The target is a DUF1844 domain-containing protein from Gammaproteobacteria: MAQLQLSTQLISQVCETLEQNDAGAADPGIASQYLSAIIGFLLGQQNMPLSQKEEILEELGAFALHVVKDVEQQRQQQSARPAAPPQEAFGIWKPGMS

The starting design is a 78-residue minibinder: GISYADLSPSERERLDGYANSAESLLRKMHRHGLISEAERDEALRRVREIREAGNIPGMRNLYLSIIAESISRRAAAN

Folding the sequences together gives this model.
């Protein structure tokens, strides 16, 4: 099942872990460098041709850009609207399921 | 209730951005033989349902699930 549960608590915990390894990772740019290297390591472990890993990186990058735009809009609007959490199960897709 | 029509223009832009990218990826996955026509059409129906519901976080999660499936299918082919 491919469902991501992203929260401000998870983000904070990941950033704290990076800072415990390297205090410089308190800077989001440096933290992003660490996370990019980790992505490369995890993909490198996959049993597939390099060309397919490159496709996956492109797909992940496109997704990350959408998240950047989401965060950018939230910052500009200072969204005070309580987020209705997307706890609906239909937001998950798996081939063969109907 | 909440629906696409209840979204602001900027919210619609974000929802459509996720939805359009999810659809584009599904079509590419089918062209590349990673999913069947039936699997593609089922997922496109899910994208339409979530778009009509105006559910931005749900669309983001669906798009991520499609990426995860792309990864899984490419791994299984090797």
């Amino acid at each position: 099942m491919a469902q991501l549960q992203l929260s401000t608590q998870l983000i904070s915990q990941v950033c704290e872990t990076l800072e415990q390894n390297d205090a410089g990772a308190a800077d989001p740019g440096i933290a992003s460098q660490y996370l990019s290297a980790i992505i490369g390591f995890l993909l490198g472990q996959q049993n597939m041709p390099l060309s397919q890993k490159e496709e996956i990186l492109e797909e992940l990058g496109a997704f990350a850009l959408h998240v950047v735009k989401d965060v950018e809009q939230q910052r500009q609007q200072q969204s005070a609207r309580p987020a209705a959490p997307p706890q609906e199960a239909f937001g998950i897709w798996k081939p063969g399921m109907s | 209730g909440i629906s696409y029509a209840d979204l602001s223009p900027s919210e619609r832009e974000r929802l459509d951005g996720y939805a359009n990218s999810a659809e584009s990826l599904l079509r590419k996955m089918h062209r590349h033989g990673l999913i069947s026509e039936a699997e593609r059409d089922e997922a496109l129906r899910r994208v339409r349902e979530i778009r009509e519901a105006g559910n931005i976080p749900g669309m983001r999660n669906l798009y991520l699930s499609i990426i995860a499936e792309s990864i899984s299918r490419r791994a299984a082919a090797n």

The site centres on a target helix that presents Phe63 and His66 between the acidic Glu59 and Asp70. The binder lays its first and third helices against it, with its own Arg14 and Tyr18 engaging target Asp70, and its Tyr63, Leu64 and Ile67 gathered around target Phe63. The starting model also has contacts with Leu4 near the target's N-terminus and with Trp93 and Pro95 in its tail. All structures and binding effects here come from computation, not measurement. Each mutant is made from the baseline, the best design so far, and compared with it.

The first mutant, Leu25Arg + Leu64Met, gives a gain in predicted affinity. On helix 1, the new arginine lies against target Glu59 as the leucine did, but adds a salt bridge, while binder Lys28, Ser70 and Arg74 give up their polar links to that glutamate. On helix 3, the longer, flexible methionine keeps target Leu4 and Phe63 and also reaches Leu6. Nearby, binder Arg60 and Ser65 gain hydrogen bonds to the target's N-terminal backbone. Either substitution could be responsible, and both enter the baseline.

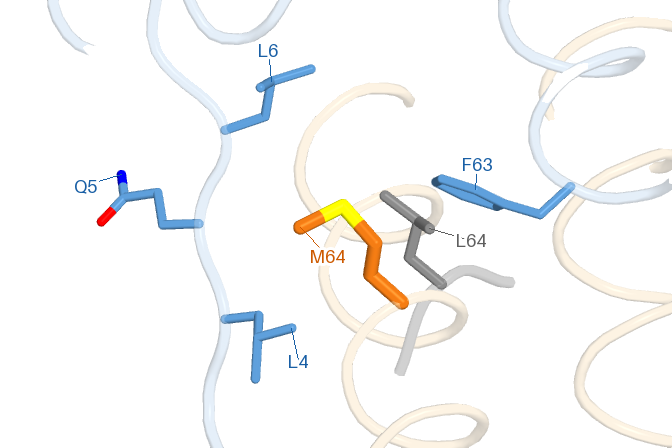
Leu64Met, with the old side chain in gray, the new one in orange, and target Leu4, Gln5, Leu6 and Phe63 in blue. Dashes in these pictures mark polar contacts in a single prediction; the text follows the consensus of the predictions, so the two can differ.

With Tyr18Ser + Asn78Ser in place, the binder is predicted to fall far short of the baseline. Tyr18, on helix 1, had rested against target His66 and hydrogen-bonded to Asp70, while the binder's terminal Asn78 met target Asn47 and Met48. The mutant cannot be placed reliably, so its contacts are unknown, but serine is probably too short to do the tyrosine's work.

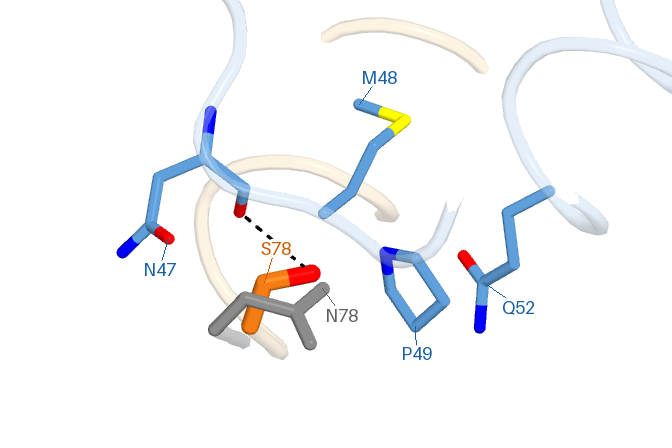
Asn78Ser beside target Asn47, Met48, Pro49 and Gln52.

For Ser8Thr + Glu11Thr, modelled binding is essentially unchanged. Neither original residue, one in a loop and one on helix 1, holds the target steadily, and of the threonines only Thr11 grazes it, at Gln73. These positions seem peripheral, and the baseline stays.

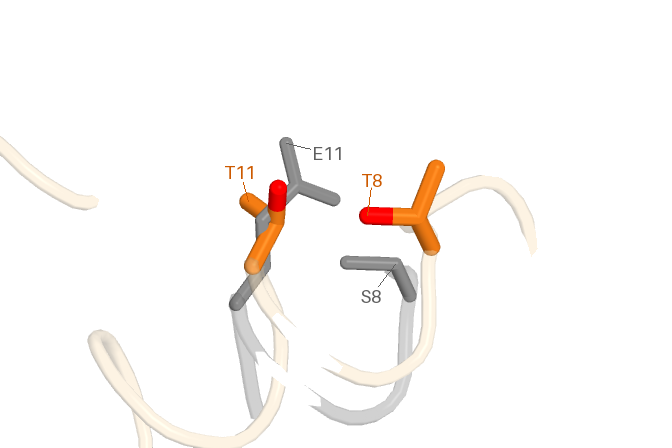
Glu11Thr and Ser8Thr, with no target residue near enough to draw.

As for Asn61Trp + Ile67His + Glu69Phe, predicted binding suffers badly. All three sit on helix 3, where Asn61 had hydrogen-bonded to the backbone of target Leu6, Ile67 lay against target Glu59 and Phe63, and Glu69 touched target Met1. No dependable complex emerges. Tryptophan may crowd the target's N-terminal segment, and histidine may be too polar beside its Phe63.

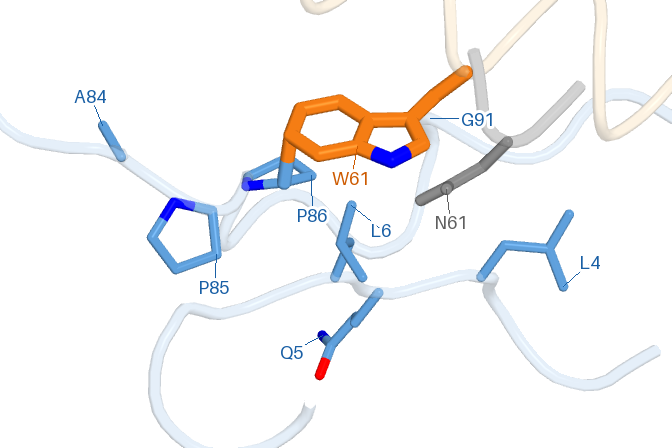
Asn61Trp with target Leu4, Gln5 and Leu6, and tail residues including Pro85 and Pro86.

Leu26Thr + Asn61Gln sends computed binding sharply downward, again without a trustworthy placement. Glutamine keeps the amide of binder Asn61, but its extra carbon could misalign the bond to target Leu6. Binder Leu26 had no stable target contact, so any harm from threonine there would presumably come through the binder's own fold.

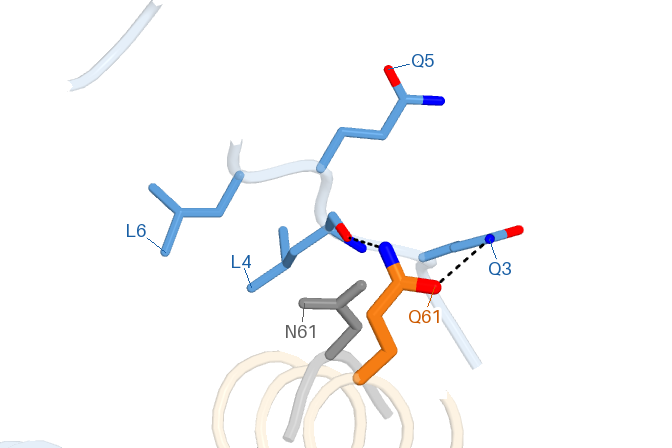
Asn61Gln beside target Gln3, Leu4, Gln5 and Leu6.

Should Tyr18Met + Ala68Ile be adopted, the target is expected to be held far more weakly. Methionine lacks the hydroxyl that bonded to target Asp70, and isoleucine adds bulk where the small Ala68 of helix 3 met target Leu4. Both are plausible causes, but the mutant's pose is too uncertain to check.

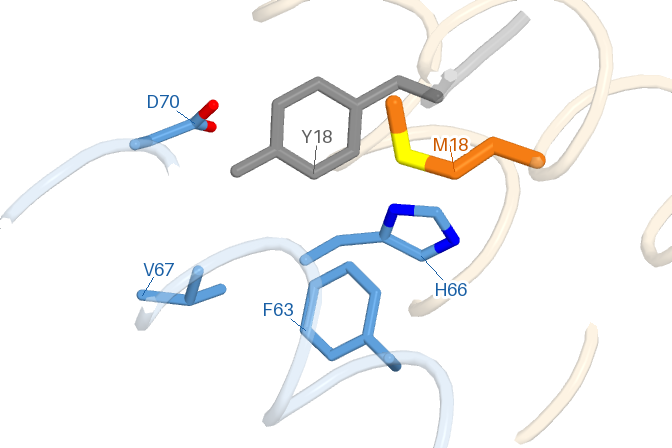
Tyr18Met with target Phe63, His66, Val67 and Asp70.

The mutant Ile67Ala + Glu69Asp + Asn78Ser brings a large loss of predicted affinity. It shortens the side chains that reached target Phe63, Met1 and Met48, respectively, and no clear binding mode remains. Lost hydrophobic cover on that phenylalanine is a reasonable suspect, though it is not tested alone.

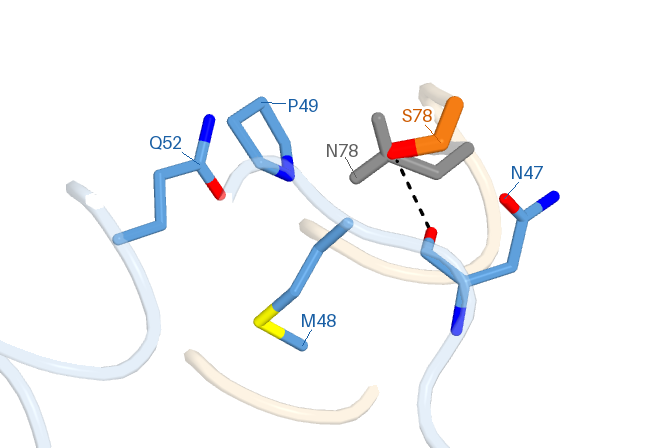
Asn78Ser near target Asn47, Met48, Pro49 and Gln52.

Carrying Tyr18Ser + Ser65Val, the binder is predicted to underperform the baseline by a wide margin, and its position on the target is unresolved. Besides removing the tyrosine again, this replaces a helix 3 serine that hydrogen-bonded to the backbone of target Ala2 and Leu4. Valine is branched and has no hydroxyl, so it probably suits that spot poorly.

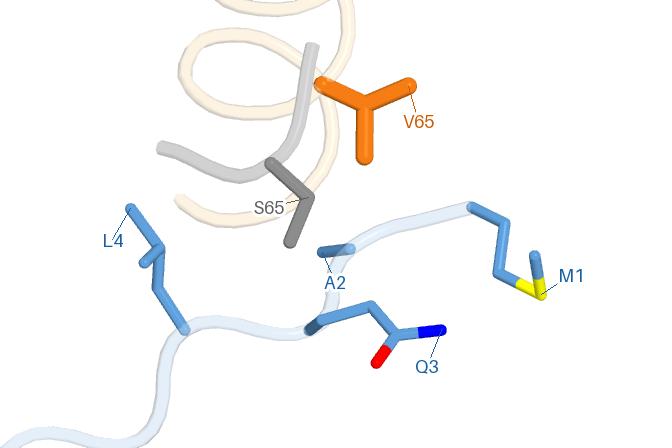
Ser65Val beside target Met1, Ala2, Gln3 and Leu4.

With Arg25Met + Leu62Ala, computed binding stays about level. Methionine still leans on target Glu59 without the salt bridge, and binder Lys28 takes up that pairing, which may compensate. Alanine gives up only a glancing contact with target Met1. Neither substitution is kept.

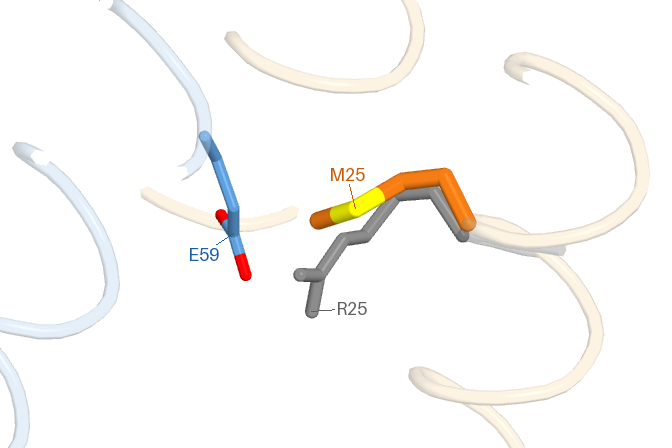
Arg25Met next to target Glu59.

In the case of Ser21Tyr + Tyr63Thr + Ser70Gly, predicted binding improves. Ser21, on helix 1, had offered only a hydrogen bond to target His66. The tyrosine spreads over target Ala62, Phe63 and His66 and bonds to the backbone of Glu59. On helix 3, Thr63 keeps the contact with target Phe63 but releases Glu59, which regains its salt bridge with binder Arg74. Binder position 70 has no steady contact either way. An aromatic ring may simply be better placed at binder position 21 than at 63, but the three substitutions come together, and all join the baseline.

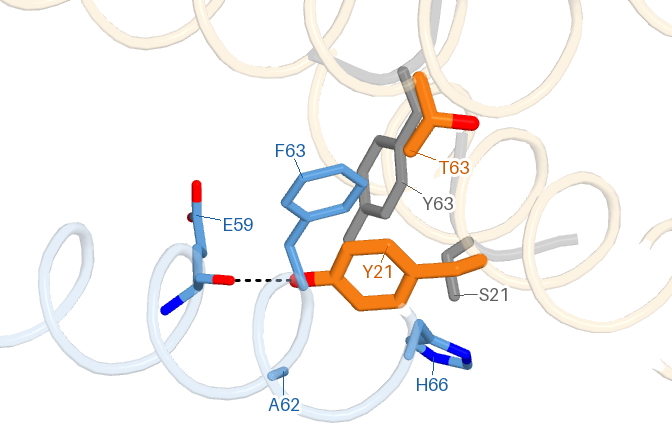
Ser21Tyr and Tyr63Thr with target Glu59, Ala62, Phe63 and His66.

For Met64Val + Ser65Tyr + Ile71Phe, the predicted direction is steeply downward. Binder Met64 had spanned target Leu4, Leu6 and Phe63, Ser65 held the target's N-terminal backbone, and Ile71 sat on target Ile56. With no credible pose to inspect, one can only infer that valine reaches too little or that the new rings take too much room.

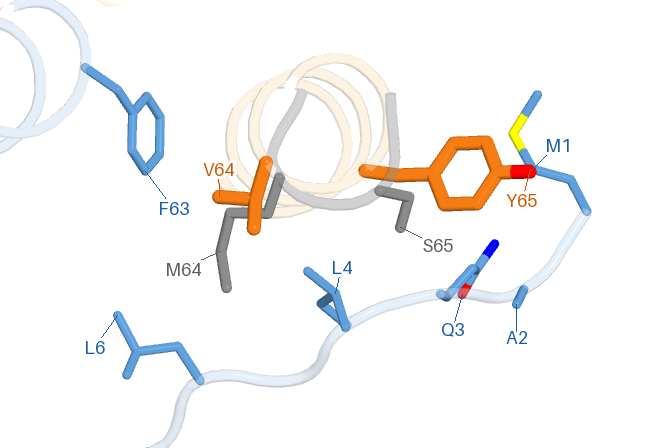
Ser65Tyr and Met64Val with target Met1 through Leu4, Leu6 and Phe63.

If Arg12Lys + Tyr21Asp + Met64Ala is introduced, the expected hold on the target is much weaker. Binder position 12 stays off the interface, but Asp21 retains only target His66, and Ala64 keeps target Phe63 while losing Leu4 and Leu6. Binder Arg60 also loses its bond to the target backbone. Thinner packing at two central positions is the likely cause, perhaps worsened by placing an acid near target Glu59.

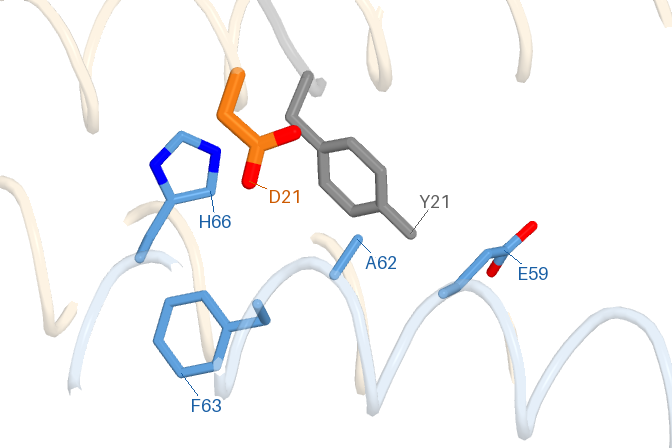
Tyr21Asp with target Glu59, Ala62, Phe63 and His66.

The mutant Arg14Lys + Arg60Met + Ile66Val shows a large drop in predicted affinity. On helix 1, lysine preserves the salt bridge to target Asp70 but loses the arginine's reach to Gln74 and Gln77. On helix 3, Met60 trades a hydrogen bond to the backbone of target Leu6 for added packing against Phe63 and Val67. Binder position 66 skims target Met1 as before. These modest changes do not readily explain so large a loss.

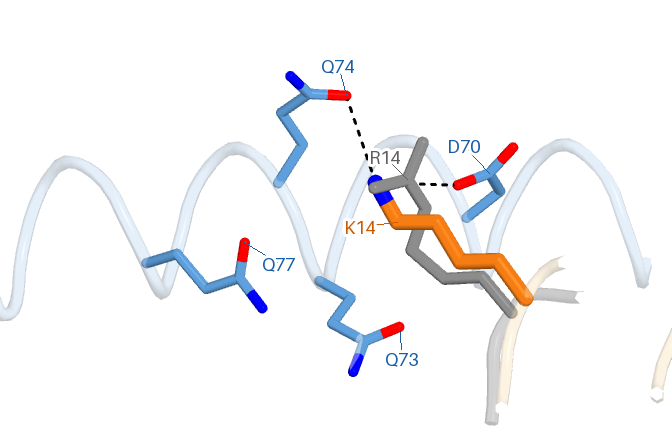
Arg14Lys with target Asp70, Gln73, Gln74 and Gln77.

With Lys28Thr + Ser65Tyr in place, the modelled binder does far worse than the baseline. Binder position 28 has no lasting contact before or after. Tyr65 touches target Leu4 but forfeits the serine's hydrogen bonds, and binder Ala68 and Glu69 lose target Leu4 and Met1. This suggests that the ring displaces the target's N-terminus.

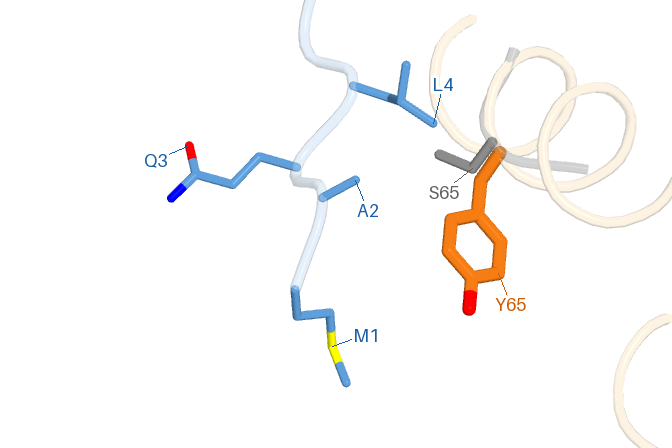
Ser65Tyr beside target Met1, Ala2, Gln3 and Leu4.

For Ser8Thr + His32Lys + Arg60Met, computed binding improves on the baseline, and all three are carried forward. Thr8 drops a faint contact with target Gln77, and Lys32, on helix 1, just brushes target Glu55. Met60 again gives up the arginine's hydrogen bond and covers target Leu6, Phe63 and Val67, a nonpolar patch that suits methionine. Binder Ile71 also gains target Leu60. Met60 looks the likeliest contributor, but it makes the same contacts in the much poorer mutant with Arg14Lys + Ile66Val, so that earlier loss probably stems from those partners or from the combination.

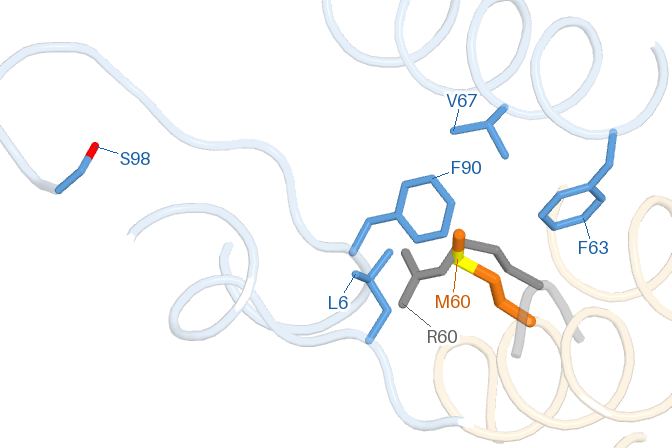
Arg60Met with target Leu6, Phe63, Val67, Phe90 and Ser98.

As for Arg14Tyr + Arg74Leu + Ala75Val, predicted binding suffers heavily, and no convincing complex forms. Binder Arg14 and Arg74 had made salt bridges to target Asp70 and Glu59, toward opposite ends of the site, and neither replacement carries a charge. That seems more important than the change at binder Ala75, which only grazed the target loop around Asn47.

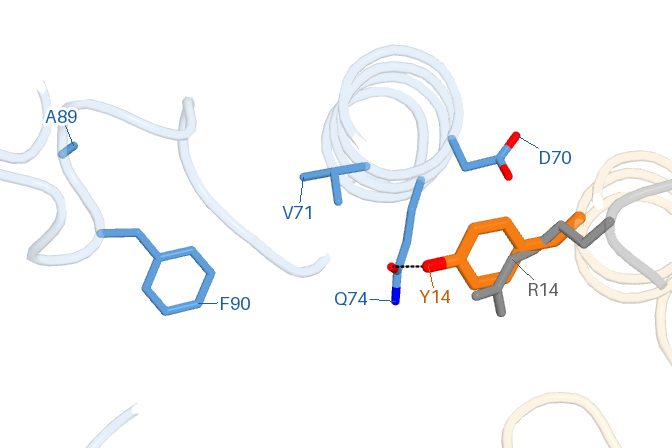
Arg14Tyr with target Asp70, Val71, Gln74, Ala89 and Phe90.

The best design overall, predicted to bind far better than the start, carries Ser8Thr + Ser21Tyr + Leu25Arg + His32Lys + Arg60Met + Tyr63Thr + Leu64Met + Ser70Gly and has a confidently modelled interface: GISYADLTPSERERLDGYANYAESRLRKMHRKGLISEAERDEALRRVREIREAGNIPGMMNLTMSIIAEGISRRAAAN

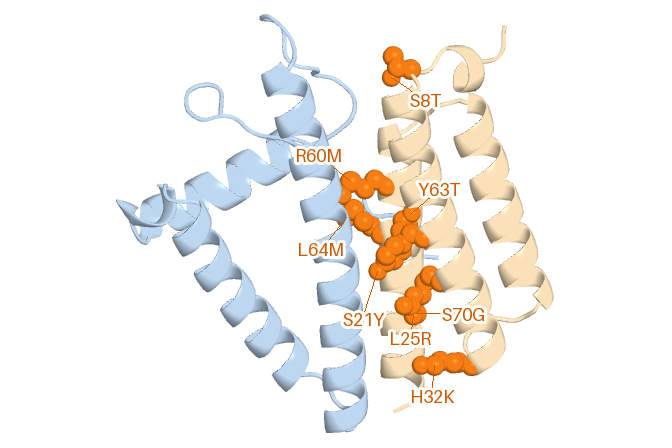
The whole final complex, with the target in pale blue, the binder in pale orange and the side chains that differ from the start as orange spheres.

Against this target, the predictions favor a hydrophobic centre over its Phe63, Leu4, Leu6 and Val67. The binder supplies this with methionines at 60 and 64 and isoleucine at 67, while its tyrosines at 18 and 21 cover target Phe63 and His66 and add hydrogen bonds. Compact polar side chains, binder Asn61 and Ser65, suit the target's exposed N-terminal backbone. Arginines at binder positions 14 and 74 answer target Asp70 and Glu59, whereas the one at 25 appears replaceable.

Since the substitutions all come in groups, each positional preference is an inference. With that caution, the predictions argue against removing the binder's rings at 18 or 21, shortening 64 or 67, enlarging 61 or 65, or giving up the arginines that flank the site.